Scientist: One residue stands out at this site: an aspartate, the only acidic side chain in a patch that is mostly greasy. The target is an ABC transporter substrate binding protein from unclassified Bradyrhizobium, and the sequence may be just one domain of it. The binder is a 94-residue minibinder.

Target sequence: MAKGSPNALLVINDATIIDMRERIASLALSHRIPVFSSIPEMTDVGGIVGYGTPRADLYRRSAYYVKRILDGAQPADLAVEQPTRIELSIDLKTAKALGITIPDTLLARADRVIE

Starting binder: SDPEDVAFLRIIQARTEAQIEFYADARRDGWSPPELLLAGPILNRLSSRAFDEIMAAGPVGMSDDEMRRIYRRHARRARRAADRARRRYRRANS

Computed backbone of the complex, before any changes:
């Protein structure tokens, strides 16, 4: 970051980041910094792209994995039995406001688009 | 203020970089998805300690390299703790 401000911010799924997501997105937007995230719900608070597993699915998957591990499951078997659901969410209105073009091929793949 | 806001965003970026490196290294070393899930809370806790250390030191004047160094140091501690948890998991499931 040459002049103190990052040109873009990437955040990943972390409980502390989730708790701070409104502050992160709000501050970034006020400085015209686009936020890209592995948290789909980030687009609800001003992130422009969220690409990852929704929180509800994470809670369900955690309970499932805990049960399987307690029952003696092997790691490789778990990866095959419950594939990760990935959601792509795009805030097109915010992207346009920041002057960022979202490719049509990406928009076509989005599960949710905020206009 | 603008300098404090920017420092906060820089801290978040350094956190993300260190966490991506952590998971990439663990995956390369053959950690399974359940083992990576076990590591998550541990990495989060140590990353929060790194955040507290940066905040106490005064982040506005801190370089990105210094922020990265602090996060990486705590990530190494998290890797050691996560490896202990992984070995316990493997024994319980062998």
């Amino acid at each position: 970051m040459a002049k103190g401000s990052p040109n873009a911010l990437l955040v990943i799924n972390d409980a502390t980041i989730i708790d701070m997501r409104e502050r992160i997105a709000s501050l970034a937007l006020s400085h015209r910094i686009p936020v890209f995230s592995s948290i789909p719900e980030m687009t609800d608070v001003g992130g422009i792209v969220g690409y990852g597993t929704p929180r509800a699915d994470l809670y369900r998957r955690s309970a499932y994995y805990v049960k399987r591990i307690l029952d003696g499951a092997q790691p490789a078997d778990l990866a095959v039995e419950q594939p990760t659901r990935i959601e792509l969410s795009i805030d097109l209105k915010t992207a346009k406001a920041l002057g960022i073009t979202i490719p049509d091929t990406l928009l076509a793949r989005a599960d949710r688009v905020i206009e | 203020s603008d300098p404090e806001d920017v420092a906060f965003l820089r801290i978040i970026q350094a956190r993300t970089e260190a966490q991506i490196e952590f998971y990439a290294d663990a995956r390369r070393d053959g950690w399974s998805p359940p083992e990576l899930l076990l590591a998550g809370p541990i990495l989060n806790r140590l990353s929060s300690r790194a955040f507290d250390e940066i905040m106490a030191a005064g982040p506005v004047g801190m370089s990105d390299d210094e922020m990265r160094r602090i996060y990486r140091r705590h990530a190494r501690r998290a890797r050691r703790a996560a490896d202990r948890a992984r070995r316990r998991y493997r024994r319980a499931n062998s």

How does the starting binder meet that aspartate?

Colleague: Through Arg15 on its first helix, which forms a salt bridge with the target's Asp14. The same helix lays Phe8, Leu9 and Ile12 against the target's hydrophobic residues, while helices 2 and 3 add a few outer contacts. Structures and outcomes alike are calculated here, not measured, so whether any of these designs really binds is unknown.

Scientist: Trial 1 is Phe8→Trp + Arg15→His. What do the old residues touch, and what happens?

Colleague: Phe8 sits against the target's Met20, Arg23, Ile24 and Leu27. Arg15 holds Asp14 and also lies on Thr16 and Ile17 of the target. The double mutant is predicted to bind far more weakly, so the start remains the best design so far. The model finds no placement it trusts, so there are no new contacts to read. Tryptophan may be too bulky for phenylalanine's place, but histidine arrives with it and could share the blame.

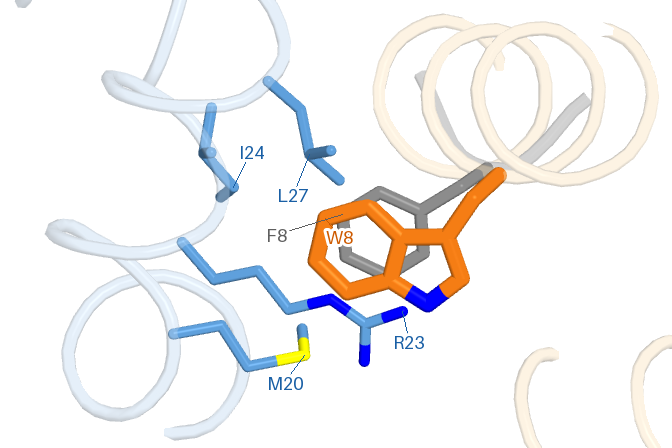
Close-up of Phe8→Trp with the target's Met20, Arg23, Ile24 and Leu27; old side chain gray, new one orange, target residues blue. Dashes in these pictures mark polar contacts in a single prediction; some don't hold up in repeat predictions, and the text doesn't count them.

Scientist: Trial 2 is Leu37→Met + Asp64→Phe, on helices 2 and 3.

Colleague: Leu37 touches the target's Tyr65, and Asp64 has no lasting contact with the target. In silico, the pair performs about level with the best design so far, which stays unchanged. Neither new side chain holds a steady contact, though the binder's Arg10 gains a hydrogen bond to the backbone of the target's Gly4. Losing the Tyr65 contact seems to cost little, perhaps because it lies at the margin.

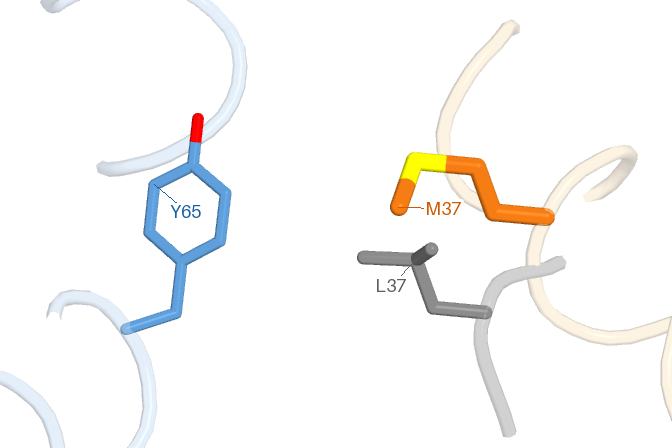
Close-up of Leu37→Met with the target's Tyr65.

Scientist: Trial 3 is Arg10→Met + Pro33→Phe. Does either old residue do much?

Colleague: Arg10 only grazes the target's Gly4 and Pro6, and Pro33 only grazes Ala79. The outcome is a near tie, and neither mutation is kept. Met10 now rests more firmly on Gly4 and Pro6, while Phe33 finds nothing steady. The contacts don't explain why the firmer packing brings no predicted gain.

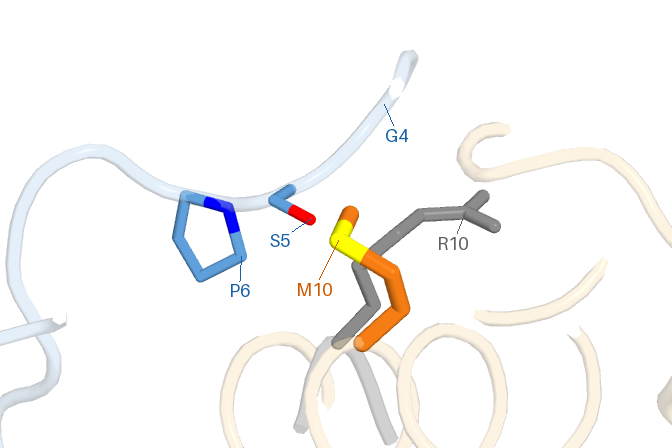
Close-up of Arg10→Met with the target's Gly4, Ser5 and Pro6.

Scientist: Trial 4 combines four: Asp5→Asn + Phe8→Trp + Leu37→Ala + Asp64→His.

Colleague: Asp5 lies against the target's Leu27 and His31, and Phe8 and Leu37 have the contacts already described. Asp64 touches nothing steadily. This variant underperforms in silico by a wide margin, and the start still stands. Again the predicted pose can't be trusted. The larger Trp8 is a plausible culprit, but with four mutations at once, none can be singled out.

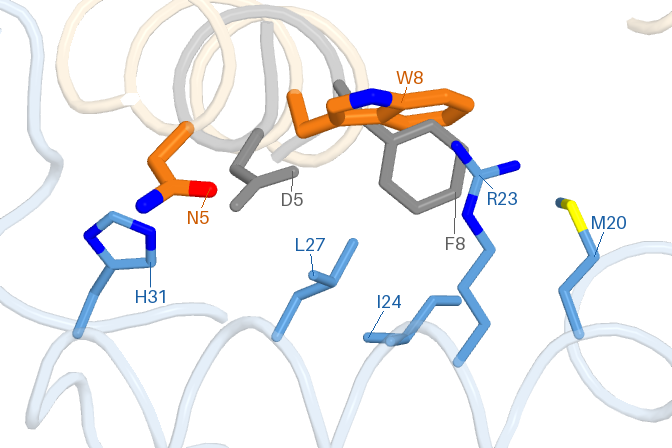
Close-up of Phe8→Trp and Asp5→Asn, the variant laid onto the earlier design's pose, with the target's Met20, Arg23, Ile24, Leu27 and His31.

Scientist: Trial 5 is Gln19→Lys + Ile20→Leu, back near the aspartate.

Colleague: Gln19 lies on the target's Ile12 and hydrogen-bonds to Asp14, and Ile20 also packs against Ile12. The pair outperforms the start in silico and becomes the best design so far, so Lys19 and Leu20 are carried forward. Lys19 forms a salt bridge with Asp14 and a hydrogen bond to the backbone of the target's Asn13, while Leu20 keeps Ile12. The binder's Phe51 gains the target's Met20, and Asn44 loses its hydrogen bond to the target's Thr16. A positive charge beside Asp14 is the likely benefit, though the two mutations were not separated.

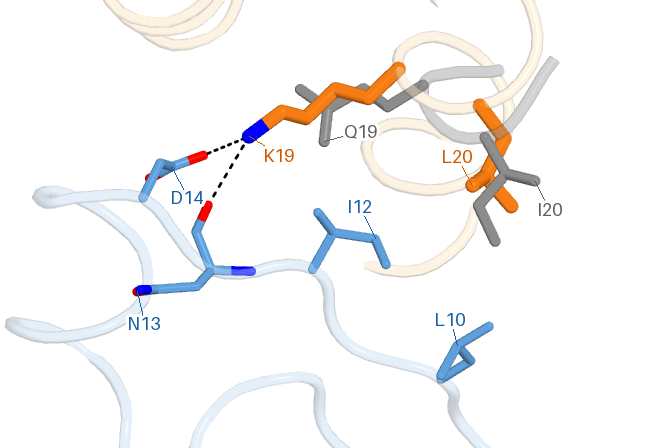
Close-up of Gln19→Lys and Ile20→Leu with the target's Leu10, Ile12, Asn13 and Asp14.

Scientist: Trial 6 is Asp5→Tyr + Gln13→Leu.

Colleague: Asp5 still meets the target's Leu27 and His31, and Gln13 rests on Pro6. The double mutant is predicted to bind much more weakly, so the trial 5 design stays in front. No dependable pose emerges. Tyr5 gives up a negative charge near His31, which may hurt, but Leu13 can't be cleared.

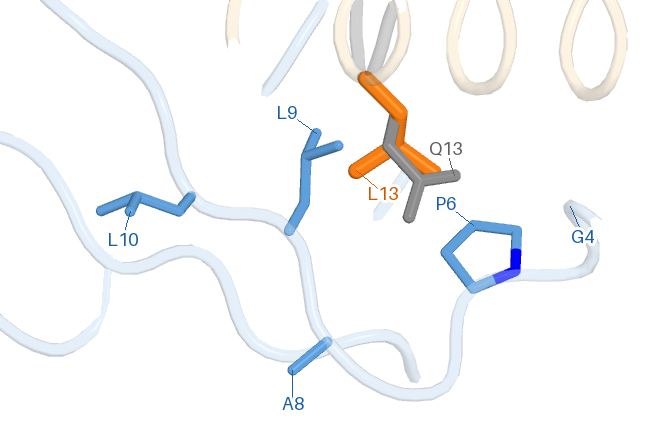
Close-up of Gln13→Leu, the variant laid onto the earlier design's pose, with the target's Gly4, Pro6, Ala8, Leu9 and Leu10.

Scientist: Trial 7 is a single mutation on helix 3, Asn93→Ser.

Colleague: In the best design so far, Asn93 makes no steady contact with the target. The result is essentially unchanged, and the mutation is not adopted. Ser93 touches nothing steadily either, so a small effect is what one would expect.

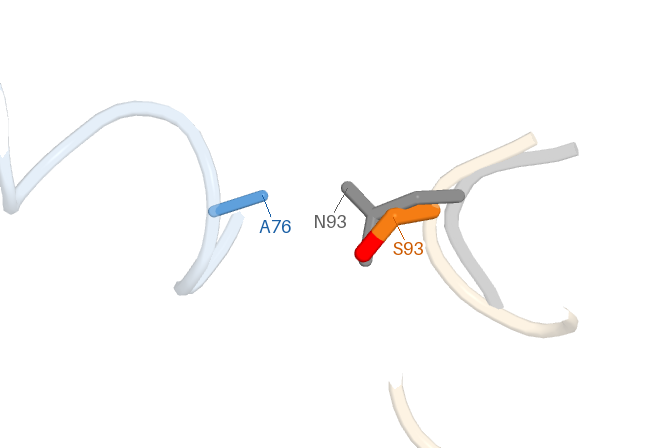
Close-up of Asn93→Ser, the old binder laid onto the new pose, with the target's Ala76.

Scientist: Trial 8 is Phe8→Glu + Ala92→Gln. Glutamate could pair with the target's Arg23, couldn't it?

Colleague: It could. Phe8 already touches Arg23, along with Met20, Ile24 and Leu27, while Ala92 touches nothing steadily. The variant underperforms in silico by a large margin, and the trial 5 design holds. Glu8 does form the salt bridge with Arg23 and keeps Leu27, but contact with Met20 and Ile24 is gone. One charge pair probably doesn't repay the lost hydrophobic packing. Gln92 has no steady contact, so position 8 is the likelier cause, though not a proven one.

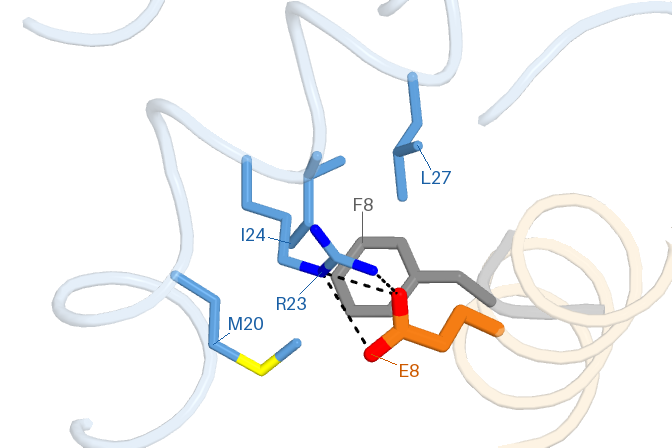
Close-up of Phe8→Glu with the target's Met20, Arg23, Ile24 and Leu27.

Scientist: Trial 9 is Tyr89→Phe, which removes one hydroxyl.

Colleague: Tyr89 touched the target's Ile69 in the starting design, but has no steady contact in the current best. The prediction barely moves, and Tyr89 is retained. Phe89 makes no lasting contact either, which fits a position that matters little to the interface.

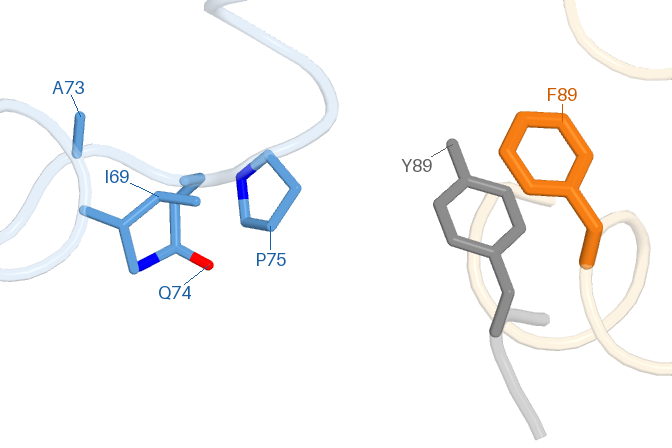
Close-up of Tyr89→Phe with the target's Ile69, Ala73, Gln74 and Pro75.

Scientist: Trial 10 is Phe8→Trp + Thr16→Ile + Leu37→Met + Asp64→Leu.

Colleague: Phe8 keeps its four target neighbors. The binder's Thr16 hydrogen-bonds to the backbone of the target's Leu10 and packs against Leu10 and Ile12. Leu37 and Asp64 have no steady contacts. The combination is predicted to bind far more weakly, and the best design so far is untouched. The model offers no reliable pose. Ile16 can't make a side-chain hydrogen bond, and Trp8 is bulkier than Phe8; either could contribute.

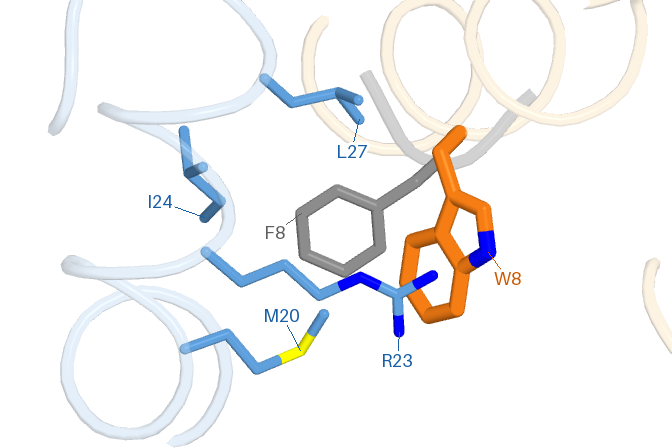
Close-up of Phe8→Trp with the target's Met20, Arg23, Ile24 and Leu27.

Scientist: Trial 11 is Asp5→Leu + Arg68→Gln.

Colleague: Asp5 packs on the target's Leu27 and His31, whereas Arg68 has no steady contact. The pair falls far behind in silico, so both old residues stay. The binding pose is too uncertain to read. Loss of the acidic group near His31 is again a reasonable suspect, with the caveat that Arg68 changed too.

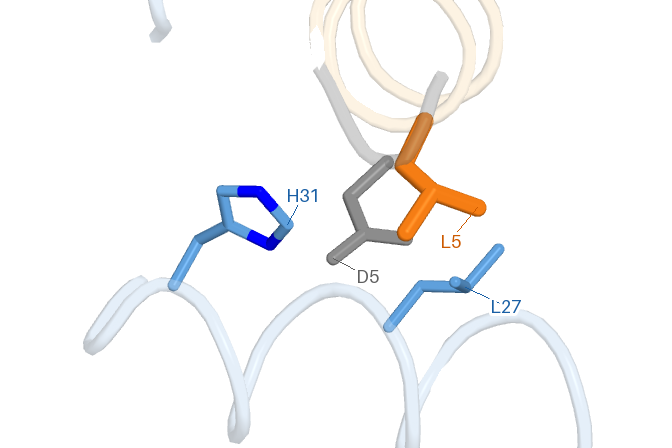
Close-up of Asp5→Leu with the target's Leu27 and His31.

Scientist: Trial 12 is Val6→Phe, alone.

Colleague: Val6 makes only slight contact with the target's His31. The mutant is predicted to bind more tightly and replaces the trial 5 design as the best so far, so Phe6 is carried forward. It packs against the target's Ala2, Ser5, His31 and Ile33. The larger aromatic side chain probably covers surface that valine was too small to reach, and here a single mutation accounts for the gain.

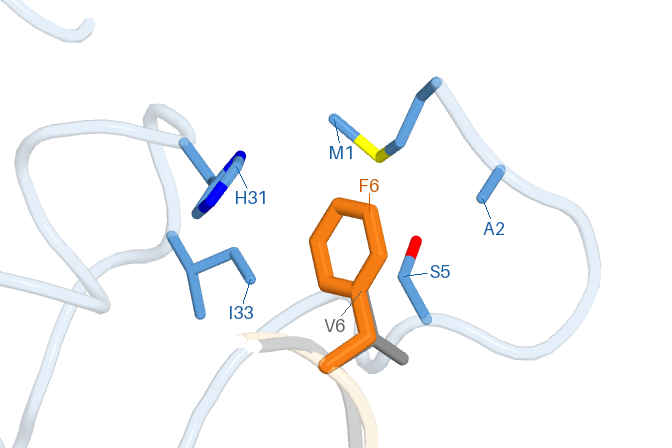
Close-up of Val6→Phe with the target's Met1, Ala2, Ser5, His31 and Ile33.

Scientist: Trial 13 is Asp5→Ser + Thr16→Glu.

Colleague: Asp5 now hydrogen-bonds to the target's His31 as well as packing on it and Leu27. The binder's Thr16 still holds the backbone of Leu10 and packs on Leu10 and Ile12. Together the mutations cause a steep predicted loss, and the trial 12 design remains the best. No pose can be relied on. Glu16 brings a negative charge into the neighborhood of the target's Asp14, which may repel it, but Ser5 could be equally responsible.

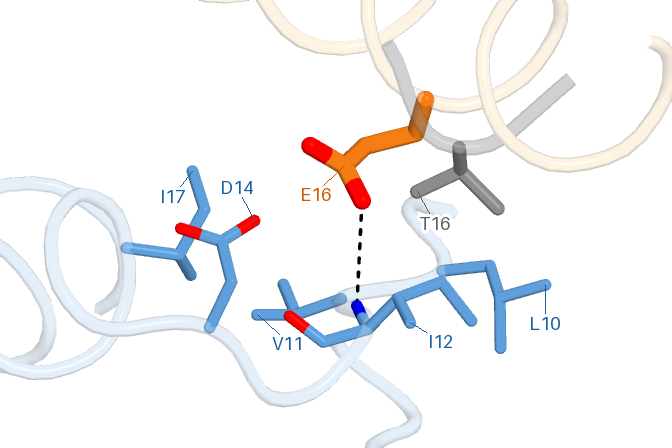
Close-up of Thr16→Glu with the target's Leu10, Val11, Ile12, Asp14 and Ile17.

Scientist: Trial 14 is Gln13→Arg by itself.

Colleague: Gln13 packs on the target's Leu9. The mutant underperforms the best design so far in silico, clearly but not drastically, and is set aside. Arg13 rests on Pro6 instead of Leu9. That exchange of contacts may be a poor one, but it is thin evidence.

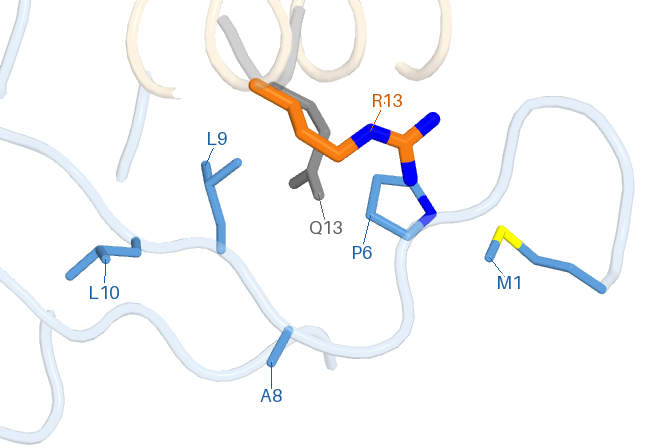
Close-up of Gln13→Arg with the target's Met1, Pro6, Ala8, Leu9 and Leu10.

Scientist: Trial 15 is Arg15→Lys + Phe51→Val. The charge at 15 survives.

Colleague: Arg15 bridges to the target's Asp14 and packs on Thr16 and Ile17, and Phe51 packs on Met20. The pair is predicted to bind more weakly, so neither mutation is kept. Lys15 preserves the salt bridge and Ile17 but loses Thr16, and Val51 reaches nothing steadily. Lys19 gains packing on the target's Ile12, while Asn44 loses its packing on Asp14 and Ser48 its hydrogen bond to Thr16. The smaller Val51 may be part of the problem, but the trial can't separate it from Lys15.

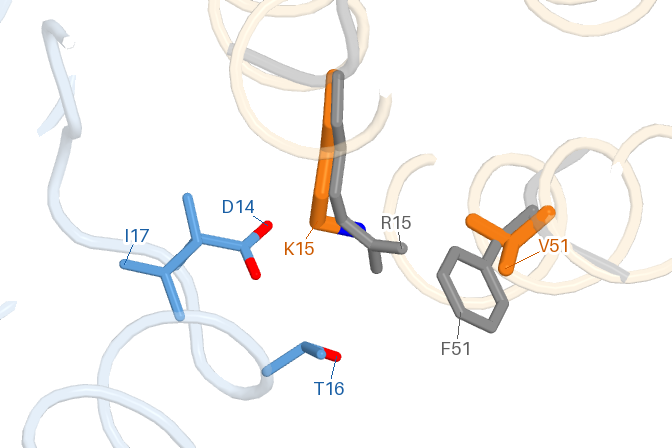
Close-up of Arg15→Lys and Phe51→Val, the old binder laid onto the new pose, with the target's Asp14, Thr16 and Ile17.

Scientist: Trial 16 brings Gln13→Arg back, with Ile11→Thr + Leu37→Pro + Met55→Glu.

Colleague: Gln13 packs on the target's Leu9, and the other three old residues have no steady target contact. This combination outperforms the trial 12 design in silico and becomes the new best, with all four mutations kept. Arg13 again packs on Pro6, but now also hydrogen-bonds to the backbone of the target's Gly4. Lys19 adds packing on Ile12 and Asp14. The three partners still touch nothing steadily, so the contacts don't show why arginine fares better in this company, and no single mutation earns the credit.

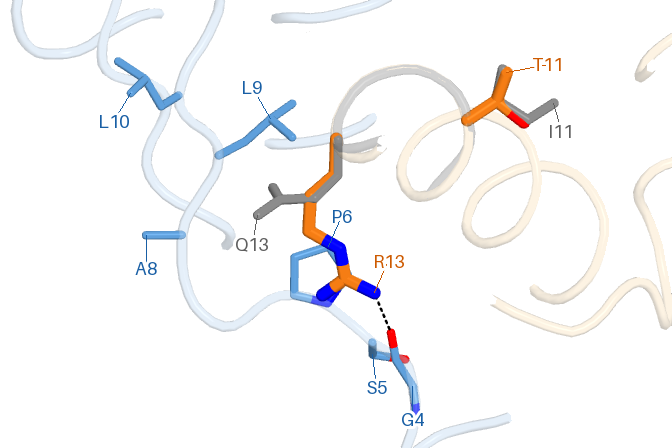
Close-up of Gln13→Arg and Ile11→Thr with the target's Gly4, Ser5, Pro6, Ala8, Leu9 and Leu10.

Scientist: So which design ends up on top?

Colleague: The trial 16 design, which carries Val6→Phe, Ile11→Thr, Gln13→Arg, Gln19→Lys, Ile20→Leu, Leu37→Pro and Met55→Glu. It is predicted to bind far more tightly than the start.

Final binder: SDPEDFAFLRTIRARTEAKLEFYADARRDGWSPPELPLAGPILNRLSSRAFDEIEAAGPVGMSDDEMRRIYRRHARRARRAADRARRRYRRANS

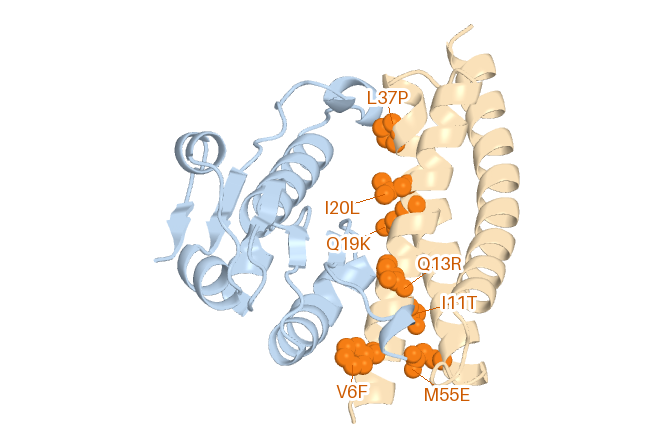
The whole final complex, target pale blue and binder pale orange, with the side chains that differ from the start as orange spheres.

Scientist: What does this target want from a binder, then?

Colleague: The predictions favor a first helix that is greasy where it crosses the target's hydrophobic patch and positively charged beside Asp14. Position 8 favors phenylalanine: glutamate and tryptophan both came with large predicted losses, though never alone. Position 6 favors a large aromatic, the clearest lesson because it was tested singly. Leu9 and Ile12 also pack on the patch, but neither was varied.

Near Asp14, the predictions favor Arg15 and Lys19, with the doubt that their replacements always came with other mutations. Keep Asp5 near His31 and the small, polar Thr16 near Leu10; every variant at either position did far worse, but always in company. Phe51 looks useful against Met20, again without an isolated test.

Position 13 depends on context: arginine lost alone and gained in a group. On helix 3, the single mutations at 89 and 93 changed almost nothing, so effort is better spent on helix 1. Above all, avoid trading away hydrophobic packing at position 8 for a single salt bridge, or placing acid next to Asp14.